# Design review: a nanobody against a Psychrobacter PAAR domain-containing protein

The target was a PAAR domain-containing protein from Psychrobacter.

Target sequence: MAAYITVGAKTSHGGTVISGSPHTTHNGIPVARRGDKVICKKCKKVTTILSGDASFIVDGAPIARGGDVTSCGAKLIASQQSFAESDFDVMGVEQAAPLQFPKATL

Starting nanobody (VHH), numbered sequentially rather than by an antibody scheme: EVQLVESGGGLVQPGGSLRLSCTASGMVYSESIMGWYRQAPGNQRELAATIIGRTVPQYADSVKGRFTISRDKNTVYLQMNSLKPEDTAVYYCHLLNITRNGDVVEYWGQGTQVTVSS

Backbone model:
């Protein structure tokens, strides 16, 4: 299991992930993906997540993990734990793709 | 330029409540981070709570379950319940704003004193 990233996660530069999936959450917090935005306090720039887990696609983009890099060279820091299947929430019954990588919840 | 104006501090008894507010004058980006830091005498300034955009709060462990951060446009609130003497500090409003060209600019309020004492 991999340590995935949500909005609010920190980076090695002391940055903060500020965007994520509009539909897929972990404990009510949007999961972050490649292409999501990060405020980097050290570099004083809005940066983007450049890498992710190609085996897990969330709203069209690979999910971000601990150790994935941003455009300023920072690395994402996971809070600690890998996801369990039951930790994902998917908004709406129309979300067919998430059934492949987490179990759907209502 | 952005200026931050805090209000709501004061003296309360242990177990009491206070609500801090901070309004940012000027253009504040919706994905900005607003929050509250606090500094007790002789200590370094430490995070109390932040809110990312309008929906994702984060709290220091020492205040979790007692403090609630919320945001309405350019105004951030901190509801402080079950206050303890250890919460006595100057509370500073904090903003990490974003400019049109993707720069990040940090702003601080002047601070408001919260004193929890019998």
């Amino acid at each position: 299991m991999a340590a995935y990233i949500t909005v609010g996660a920190k980076t090695s530069h002391g940055g903060t992930v500020i965007s994520g999936s509009p539909h897929t959450t972990h404990n009510g917090i949007p999961v972050a993906r490649r292409g999501d935005k990060v405020i980097c306090k050290k570099c004083k720039k809005v940066t983007t997540i450049l890498s992710g887990d190609a085996s897990f696609i969330v709203d069209g983009a690979p999910i971000a993990r601990g150790g994935d890099v941003t455009s300023c060279g920072a690395k994402l820091i996971a809070s600690q734990q890998s996801f369990a299947e039951s930790d994902f929430d998917v908004m709406g019954v129309e979300q067919a793709a998430p059934l492949q990588f987490p179990k759907a919840t209502l | 330029e952005v200026q931050l104006v805090e209000s709501g501090g004061g003296l309360v008894q242990p177990g009491g409540s206070l609500r801090l507010s901070c309004t940012a004058s000027g253009m504040v980006y919706s994905e900005s981070i607003m929050g509250w830091y606090r500094q007790a005498p002789g200590n370094q300034r430490e995070l109390a709570a932040t809110i990312i955009g309008r929906t994702v709060p984060q709290y220091a462990d020492s205040v979790k379950g007692r403090f609630t951060i919320s945001r309405d446009k350019n105004t951030v609130y901190l509801q402080m319940n079950s206050l303890k003497p250890e919460d006595t500090a100057v509370y500073y409003c904090h903003l990490l704003n974003i400019t049109r060209n993707g720069d990040v600019v940090e702003y601080w309020g002047q601070g408001t004193q919260v004193t929890v004492s019998s």

All structures and outcomes here were computed, and none was confirmed by experiment.

## Round 1: I98Y + V104W

Two CDR3 residues of the binder became aromatic. Ile98 had rested on target Ile39 and Val46, while Val104 lay against target Ile39, Lys44 and Lys45 and shared a backbone hydrogen bond with Lys44. Once I98Y + V104W was made, the predicted interaction was severely undermined, and the starting design remained the current lead. No reliable pose emerged, perhaps because one or both rings were too bulky.

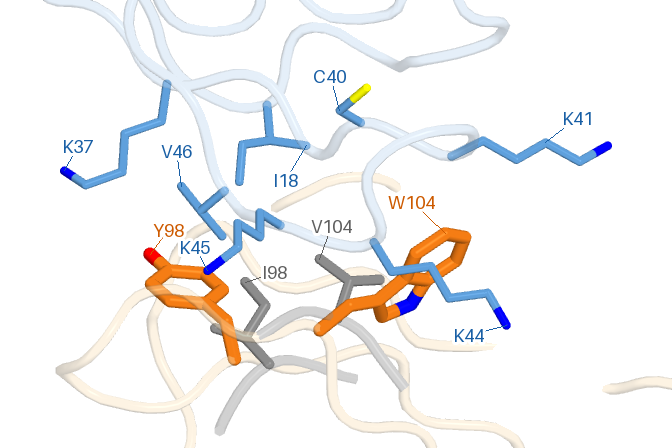
V104W and I98Y near target Lys41, Lys44, Lys45 and Val46, with old side chains gray, new ones orange and target residues blue. Here and below, any dashes link polar atoms that lie close in one sampled model; the text goes by what most predictions agree on, which may be fewer bonds.

## Round 2: E31M + I52L

Binder Glu31 in CDR1 had formed a salt bridge with target Lys37, and Ile52 in CDR2 had covered target Val7, Thr16 and Ile18. With E31M + I52L, predicted affinity fell sharply, and the pair was dropped.

Met31 only grazed target Val7 and Ile18, and Leu52 kept just Ile18. Binder Ile33 lost target Ile18, while binder Gln58 left target Gly8 for a hydrogen bond to Lys10. Leucine branches farther from the backbone than isoleucine and may have fitted this patch less well.

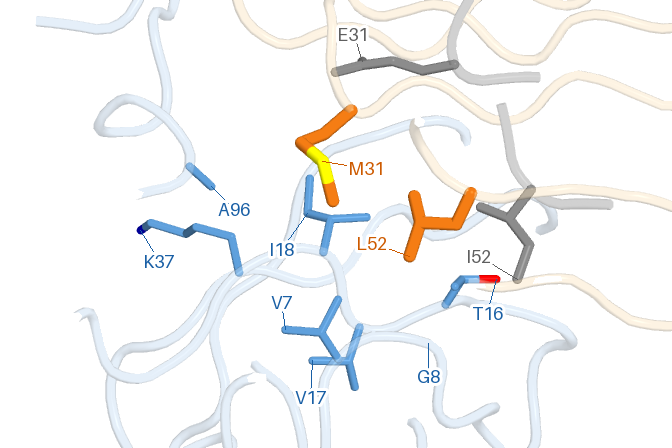
I52L and E31M with target residues including Val7, Thr16, Ile18 and Lys37.

## Round 3: I52L + G102V

The same substitution at Ile52, over target Val7, Thr16 and Ile18, accompanied one at CDR3 Gly102, whose backbone had hydrogen-bonded to that of target Val46. For predicted binding, I52L + G102V was highly detrimental, and the current lead stood. The binder could not be placed with confidence, so no contacts explained the loss.

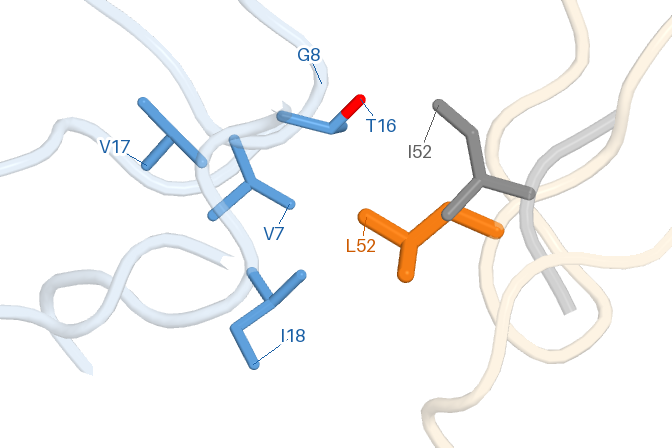
I52L beside target Val7, Gly8, Thr16, Val17 and Ile18.

## Round 4: V56K + I98V

Binder Val56 in CDR2 had touched target Val7, and Ile98 had met target Ile39 and Val46. In the predictions, V56K + I98V appeared to compromise binding badly, and it was set aside. The pose was uncertain. A charged lysine facing a nonpolar surface was a plausible cause, although it was not tested alone.

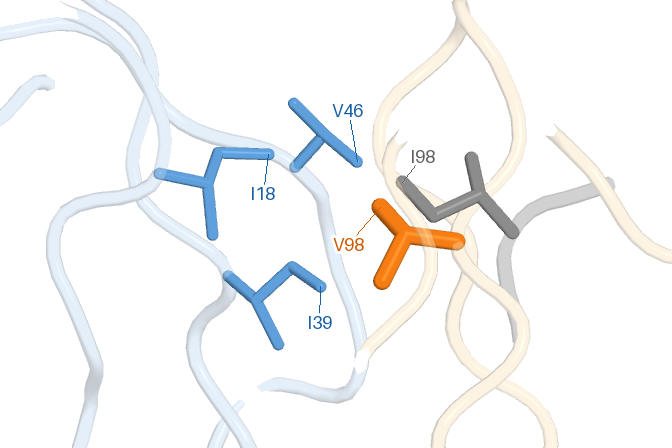
I98V, with the variant laid onto the earlier design's pose, near target Ile18, Ile39 and Val46.

## Round 5: S32R + G102P

Ser32 in CDR1 had no stable target contact, whereas Gly102 made the backbone bond to target Val46. With S32R + G102P, the nanobody was predicted to bind far more loosely, and neither substitution was kept. No dependable pose was found. Proline lacks an amide hydrogen and restricts the backbone, either of which could have disrupted that pairing.

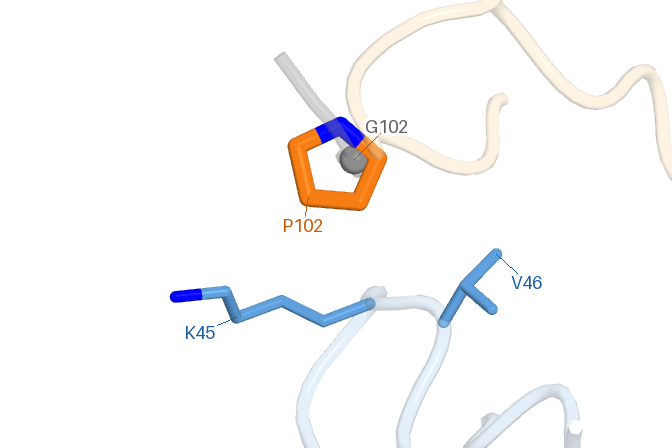
G102P next to target Lys45 and Val46.

## Round 6: I52L + V104I

Binder Ile52 had sat on target Val7, Thr16 and Ile18, and binder Val104 on target Ile39, Lys44 and Lys45. Once I52L + V104I was made, the modelled interaction was greatly weakened, leaving the current lead unchanged. There was no trustworthy pose to inspect. Both substitutions preserved hydrophobicity, which suggested that shape mattered at one site or both.

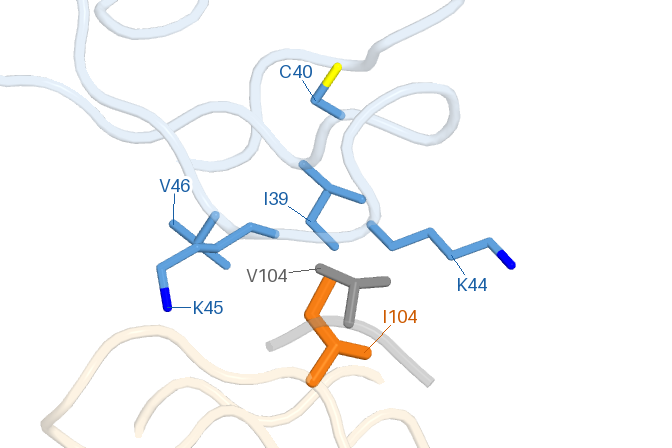
V104I among target Ile39, Cys40, Lys44, Lys45 and Val46.

## Round 7: E31I + L96T

Binder Glu31 had paired with target Lys37, and Leu96 in CDR3 had only brushed target Ile39. With E31I + L96T, computed affinity fell, and the pair was discarded.

Ile31 settled on target Ile18, Thr96 met target Ile39, and binder Glu106 added packing against target Lys41. These gains may have been too little to repay the lost salt bridge.

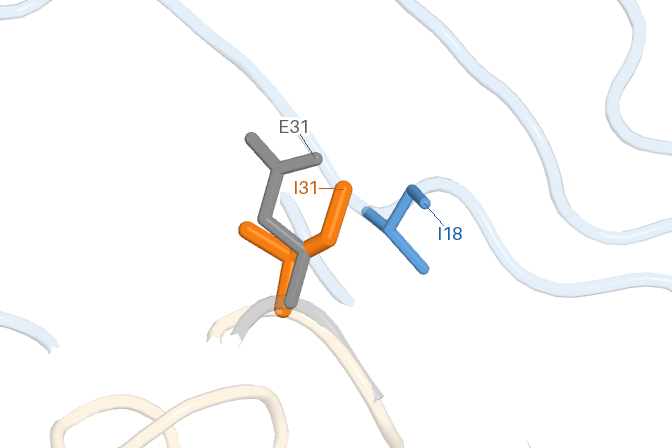
E31I by target Ile18, with the old binder laid onto the new pose.

## Round 8: E31L + L96D

The same binder residues changed: Glu31, the partner of target Lys37, and Leu96, at the fringe of target Ile39. For predicted binding, E31L + L96D was beneficial, and this design became the current lead.

Leu31 leaned on target Ile18, while Asp96 lay against target Lys41 and formed a salt bridge with it. Binder Glu106 already paired with that lysine. As in round 7, position 31 traded a charge pair for a nonpolar contact, but this time another charge pair appeared. That may have made the difference, though leucine could also have fitted better than isoleucine.

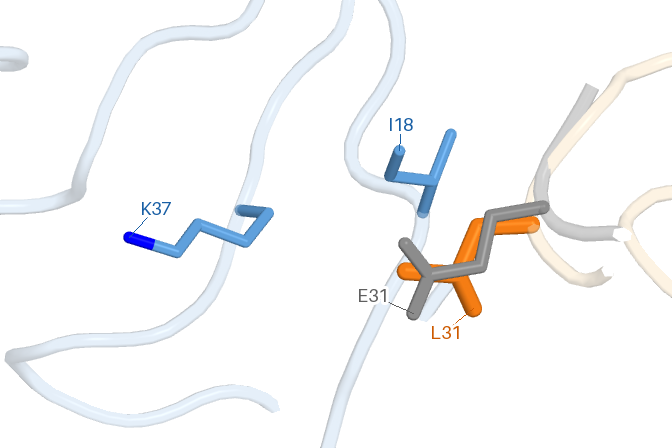
E31L with target Ile18 and Lys37.

## Round 9: V56W + H94Y

In the current lead, Val56 contacted target Val7 and Ile29, and CDR3 His94 lightly touched target Lys41. As modelled, V56W + H94Y appeared to compromise binding, and it was not adopted.

Trp56 kept valine's partners and reached target Pro30, while Tyr94 had no lasting contact. The wider reach brought no net benefit, and the contacts did not show why.

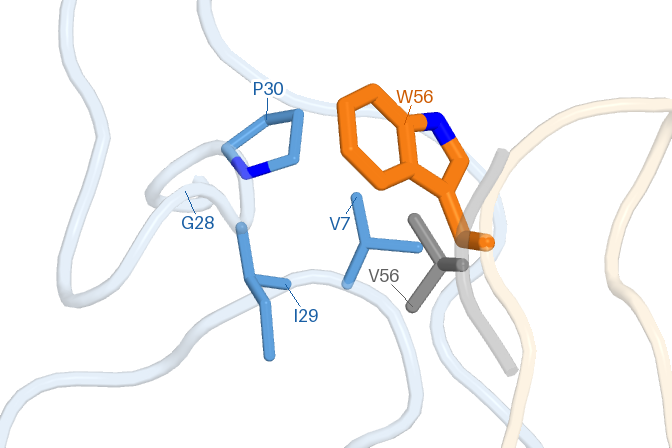
V56W near target Val7, Gly28, Ile29 and Pro30.

## Round 10: I33S + G102A

Ile33 in CDR1 had spanned target Thr16, Ile18 and Ile39, and Gly102 had bonded to the backbone of target Val46. Carrying I33S + G102A, the binder was expected to hold the target far more loosely, so the current lead stayed.

Ser33 scarcely reached target Ile18, whereas Ala102 preserved the backbone bond. Binder Gln58 and Asp96 lost packing against target Gly8 and Lys41, respectively, although binder Val56 and Asp103 gained it against target Pro30 and Lys45. Removing a central hydrophobic side chain at position 33 seemed the likelier cause.

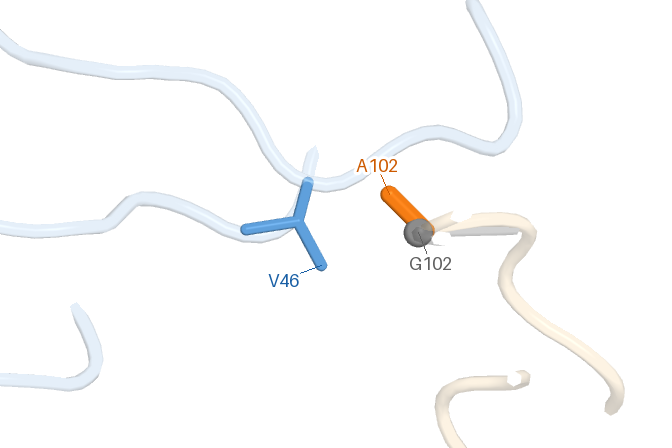
G102A beside target Val46.

## Round 11: I98V + G102E

Binder Ile98 had lain against target Ile39 and Val46, and Gly102 had held that valine through the backbone alone. Once I98V + G102E was made, the predicted interaction was strengthened, and both substitutions joined the current lead.

Val98 retained isoleucine's partners. Glu102 kept the backbone bond and also packed against target Val46, probably through the methylene groups of its side chain. That contact may have helped, but the two effects could not be separated. The result also pointed toward V56K as the problem in round 4.

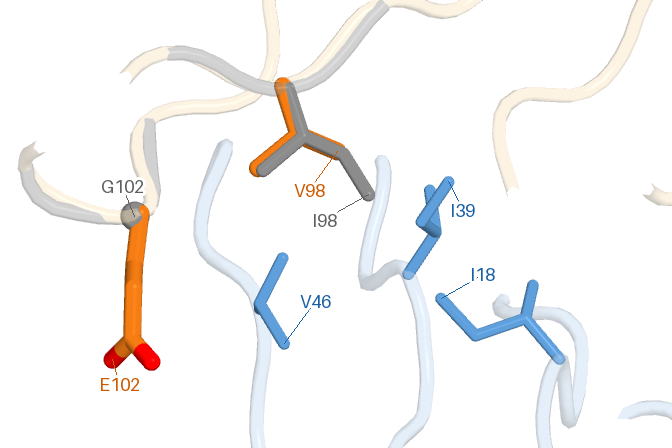
G102E and I98V with target Ile18, Ile39 and Val46.

## Round 12: D103Y + V104E

Asp103 in CDR3 had formed a salt bridge with target Lys45, and Val104 had nestled among target Ile39, Lys44 and Lys45. With D103Y + V104E, expected affinity fell steeply, and the pair was rejected.

No convincing pose remained. Tyrosine could not supply the charge pair, and glutamate probably suited target Ile39 and the hydrocarbon stems of the lysines poorly, despite their positive tips.

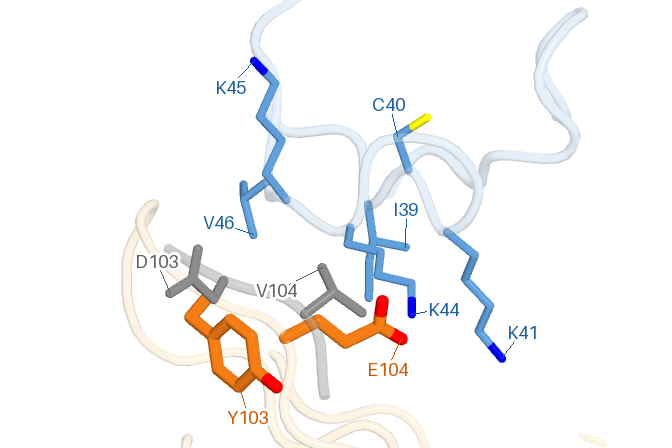
V104E and D103Y near target Ile39, Lys41, Lys44 and Lys45.

## Round 13: V56I + D96Y

Binder Val56 had touched target Val7 and Ile29, while Asp96 had both packed and paired its charge with target Lys41. For computed binding, V56I + D96Y was detrimental, and the current lead was retained.

Ile56 extended to target Pro30, Tyr96 lay on target Ile39 and Lys41, and binder Gln58 gained a hydrogen bond to target Lys10. However, target Lys41 lost its salt bridges to binder positions 96 and 106, which likely outweighed the additions.

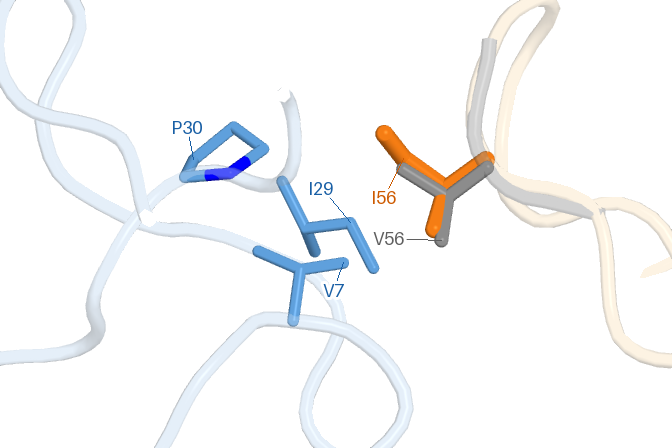
V56I with target Val7, Ile29 and Pro30.

## Round 14: Y29I + V104I

Tyr29 in CDR1 had skimmed target Ile18, and Val104 had fitted against target Ile39, Lys44 and Lys45. According to the predictions, Y29I + V104I appeared to compromise binding severely, and it went no further.

Ile29 made no consistent contact. Ile104 kept valine's packing and its backbone bond to target Lys44 and added target Val46, while binder Gln58 lost packing against target Gly8. These small changes did not explain so large a loss.

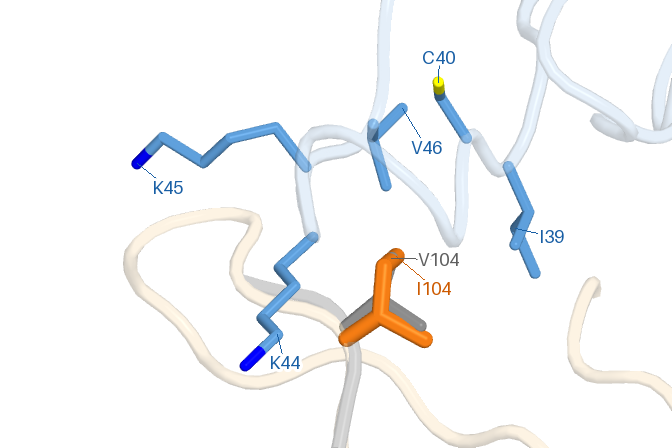
V104I alongside target Ile39, Cys40, Lys44, Lys45 and Val46.

## Round 15: I52L + D103N

In the current lead, Ile52 covered target Val7, Gly8, Thr16 and Ile18, and Asp103 paired with target Lys45. The I52L + D103N variant was predicted to bind much more loosely and was dropped.

The pose shifted, leaving Leu52 on target Thr16 alone and Asn103 in faint contact with target Lys44 and Lys45. Poorer packing and a neutralized charge may have loosened CDR2 and CDR3 together.

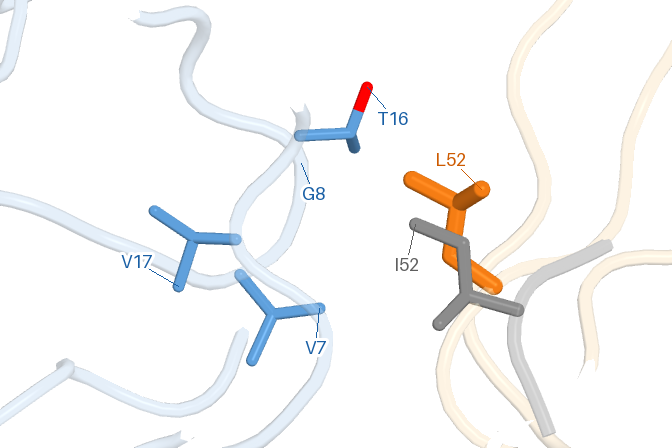
I52L near target Val7, Gly8, Thr16 and Val17, with the old binder laid onto the new pose.

## Round 16: L31S + I33T

In CDR1, Leu31 had rested on target Ile18, and Ile33 on target Thr16, Ile18 and Ile39. Once L31S + I33T was made, the computed interaction was heavily undermined, and the current lead held.

Ser31 only grazed target Ile18, and Thr33 hardly reached target Ile18 and Ile39. The smaller, polar side chains presumably left this hydrophobic surface poorly covered.

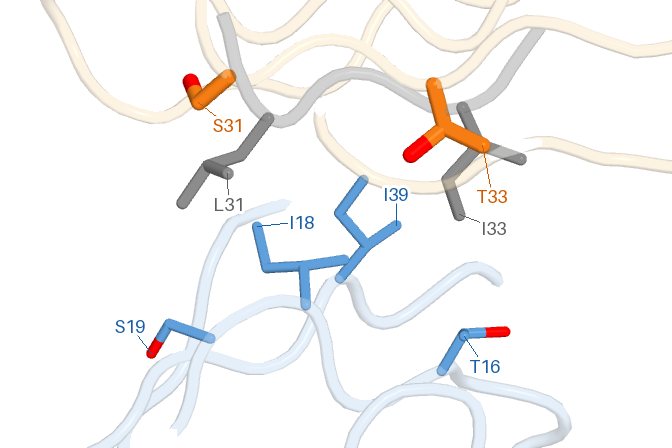
I33T and L31S with target Thr16, Ile18, Ser19 and Ile39.

## Round 17: S32A + R54E

Neither Ser32 in CDR1 nor Arg54 in CDR2 had made a persistent contact with the target. With S32A + R54E, predicted affinity rose, and the variant became the current lead.

Ala32 and Glu54 made none either, so direct contacts did not account for the gain. A more negative binder might have complemented the lysine-rich site, or alanine might have steadied CDR1, but neither idea was tested separately.

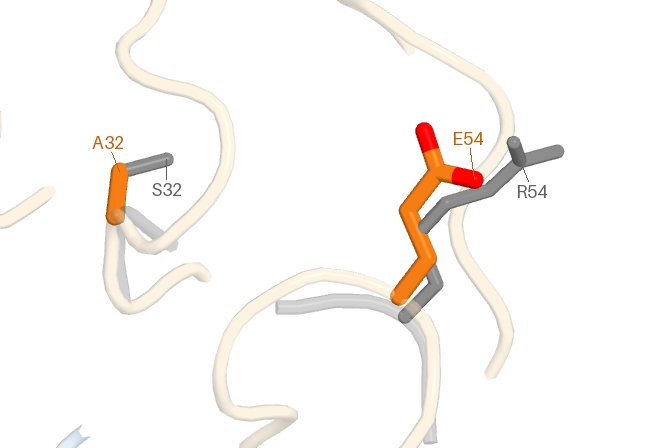
S32A and R54E, with no target residue close enough to be drawn.

## Round 18: I52L + V98I

Binder Ile52 now lay on target Val7 and Ile18, and Val98 on target Ile39 and Val46. For modelled binding, I52L + V98I was strongly detrimental, and it was not carried forward.

Both new residues kept those partners. However, binder Leu31 and Ile33 lost their packing against target Ile18, and binder Gln58 lost its hydrogen bond to target Gly8. The resemblance to round 2 suggested that Leu52 disturbed its neighbors.

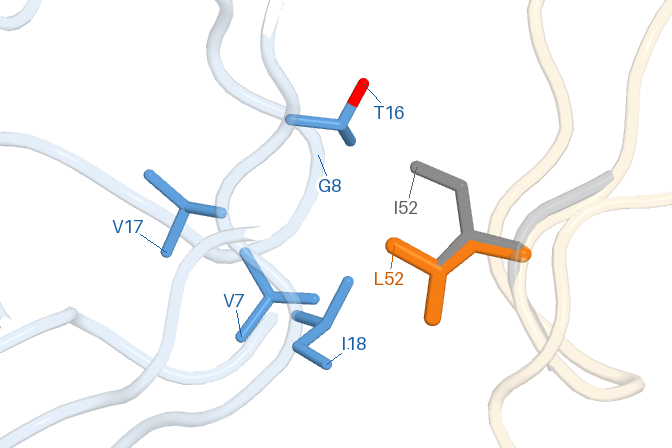
I52L by target Val7, Gly8, Thr16, Val17 and Ile18, with the old binder laid onto the new pose.

## Round 19: D96S + E106G

Asp96 and Glu106 in CDR3 had each formed a salt bridge with target Lys41. As computed, D96S + E106G appeared to compromise binding, and the current lead was kept.

Ser96 had only marginal contact with target Ile39 and Lys41, and Gly106 had no stable partner. Removing the negative charges around that lysine was the probable cost.

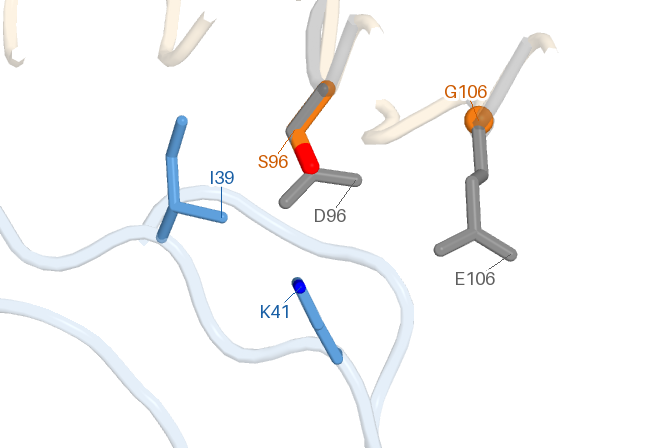
D96S and E106G near target Ile39 and Lys41.

## The best design: E31L + S32A + R54E + L96D + I98V + G102E

The round 17 design was the best overall, combining the substitutions of rounds 8, 11 and 17. It was predicted to bind far better than the starting nanobody, and its interface was modelled with confidence.

Final sequence: EVQLVESGGGLVQPGGSLRLSCTASGMVYSLAIMGWYRQAPGNQRELAATIIGETVPQYADSVKGRFTISRDKNTVYLQMNSLKPEDTAVYYCHLDNVTRNEDVVEYWGQGTQVTVSS

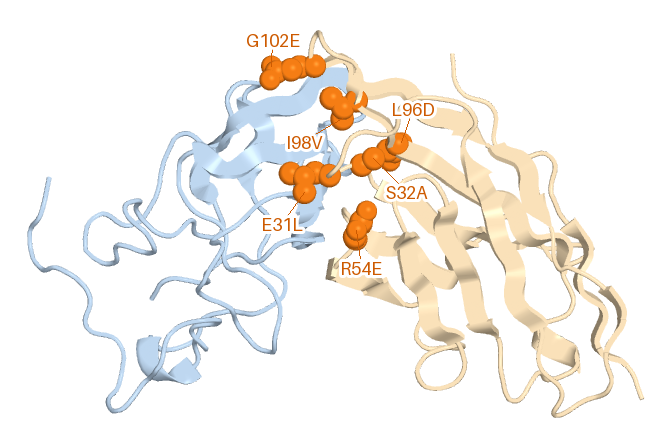
The whole final complex, with the target pale blue, the binder pale orange and the side chains that differ from the start as orange spheres.

## What this target wants from a binder

The predictions favored closely fitted aliphatic side chains over target Val7, Thr16, Ile18 and Ile39. Binder Leu31, Ile33, Ile52 and Val56 supplied them, while Gln58 hydrogen-bonded to the backbone of target Gly8.

In CDR3 they favored acids facing the lysines, with binder Asp96 and Glu106 at target Lys41 and binder Asp103 at target Lys45. Compact valines at binder positions 98 and 104 suited the surface around target Ile39. Binder Glu102 and Val104 paired backbone to backbone with target Val46 and Lys44, respectively. The salt bridge to target Lys37 could be traded away, and binder Ala32 with Glu54 helped without steady contact.

The predictions disfavored small polar residues at binder positions 31 and 33, proline at 102, and removal of the CDR3 acids. Every variant with I52L or a replacement for Val104 fared far worse, even when the change looked conservative, and no variant with a larger residue at 56 improved. Because substitutions always came in pairs, these preferences for single positions remained inferences, best supported where a result recurred with different partners.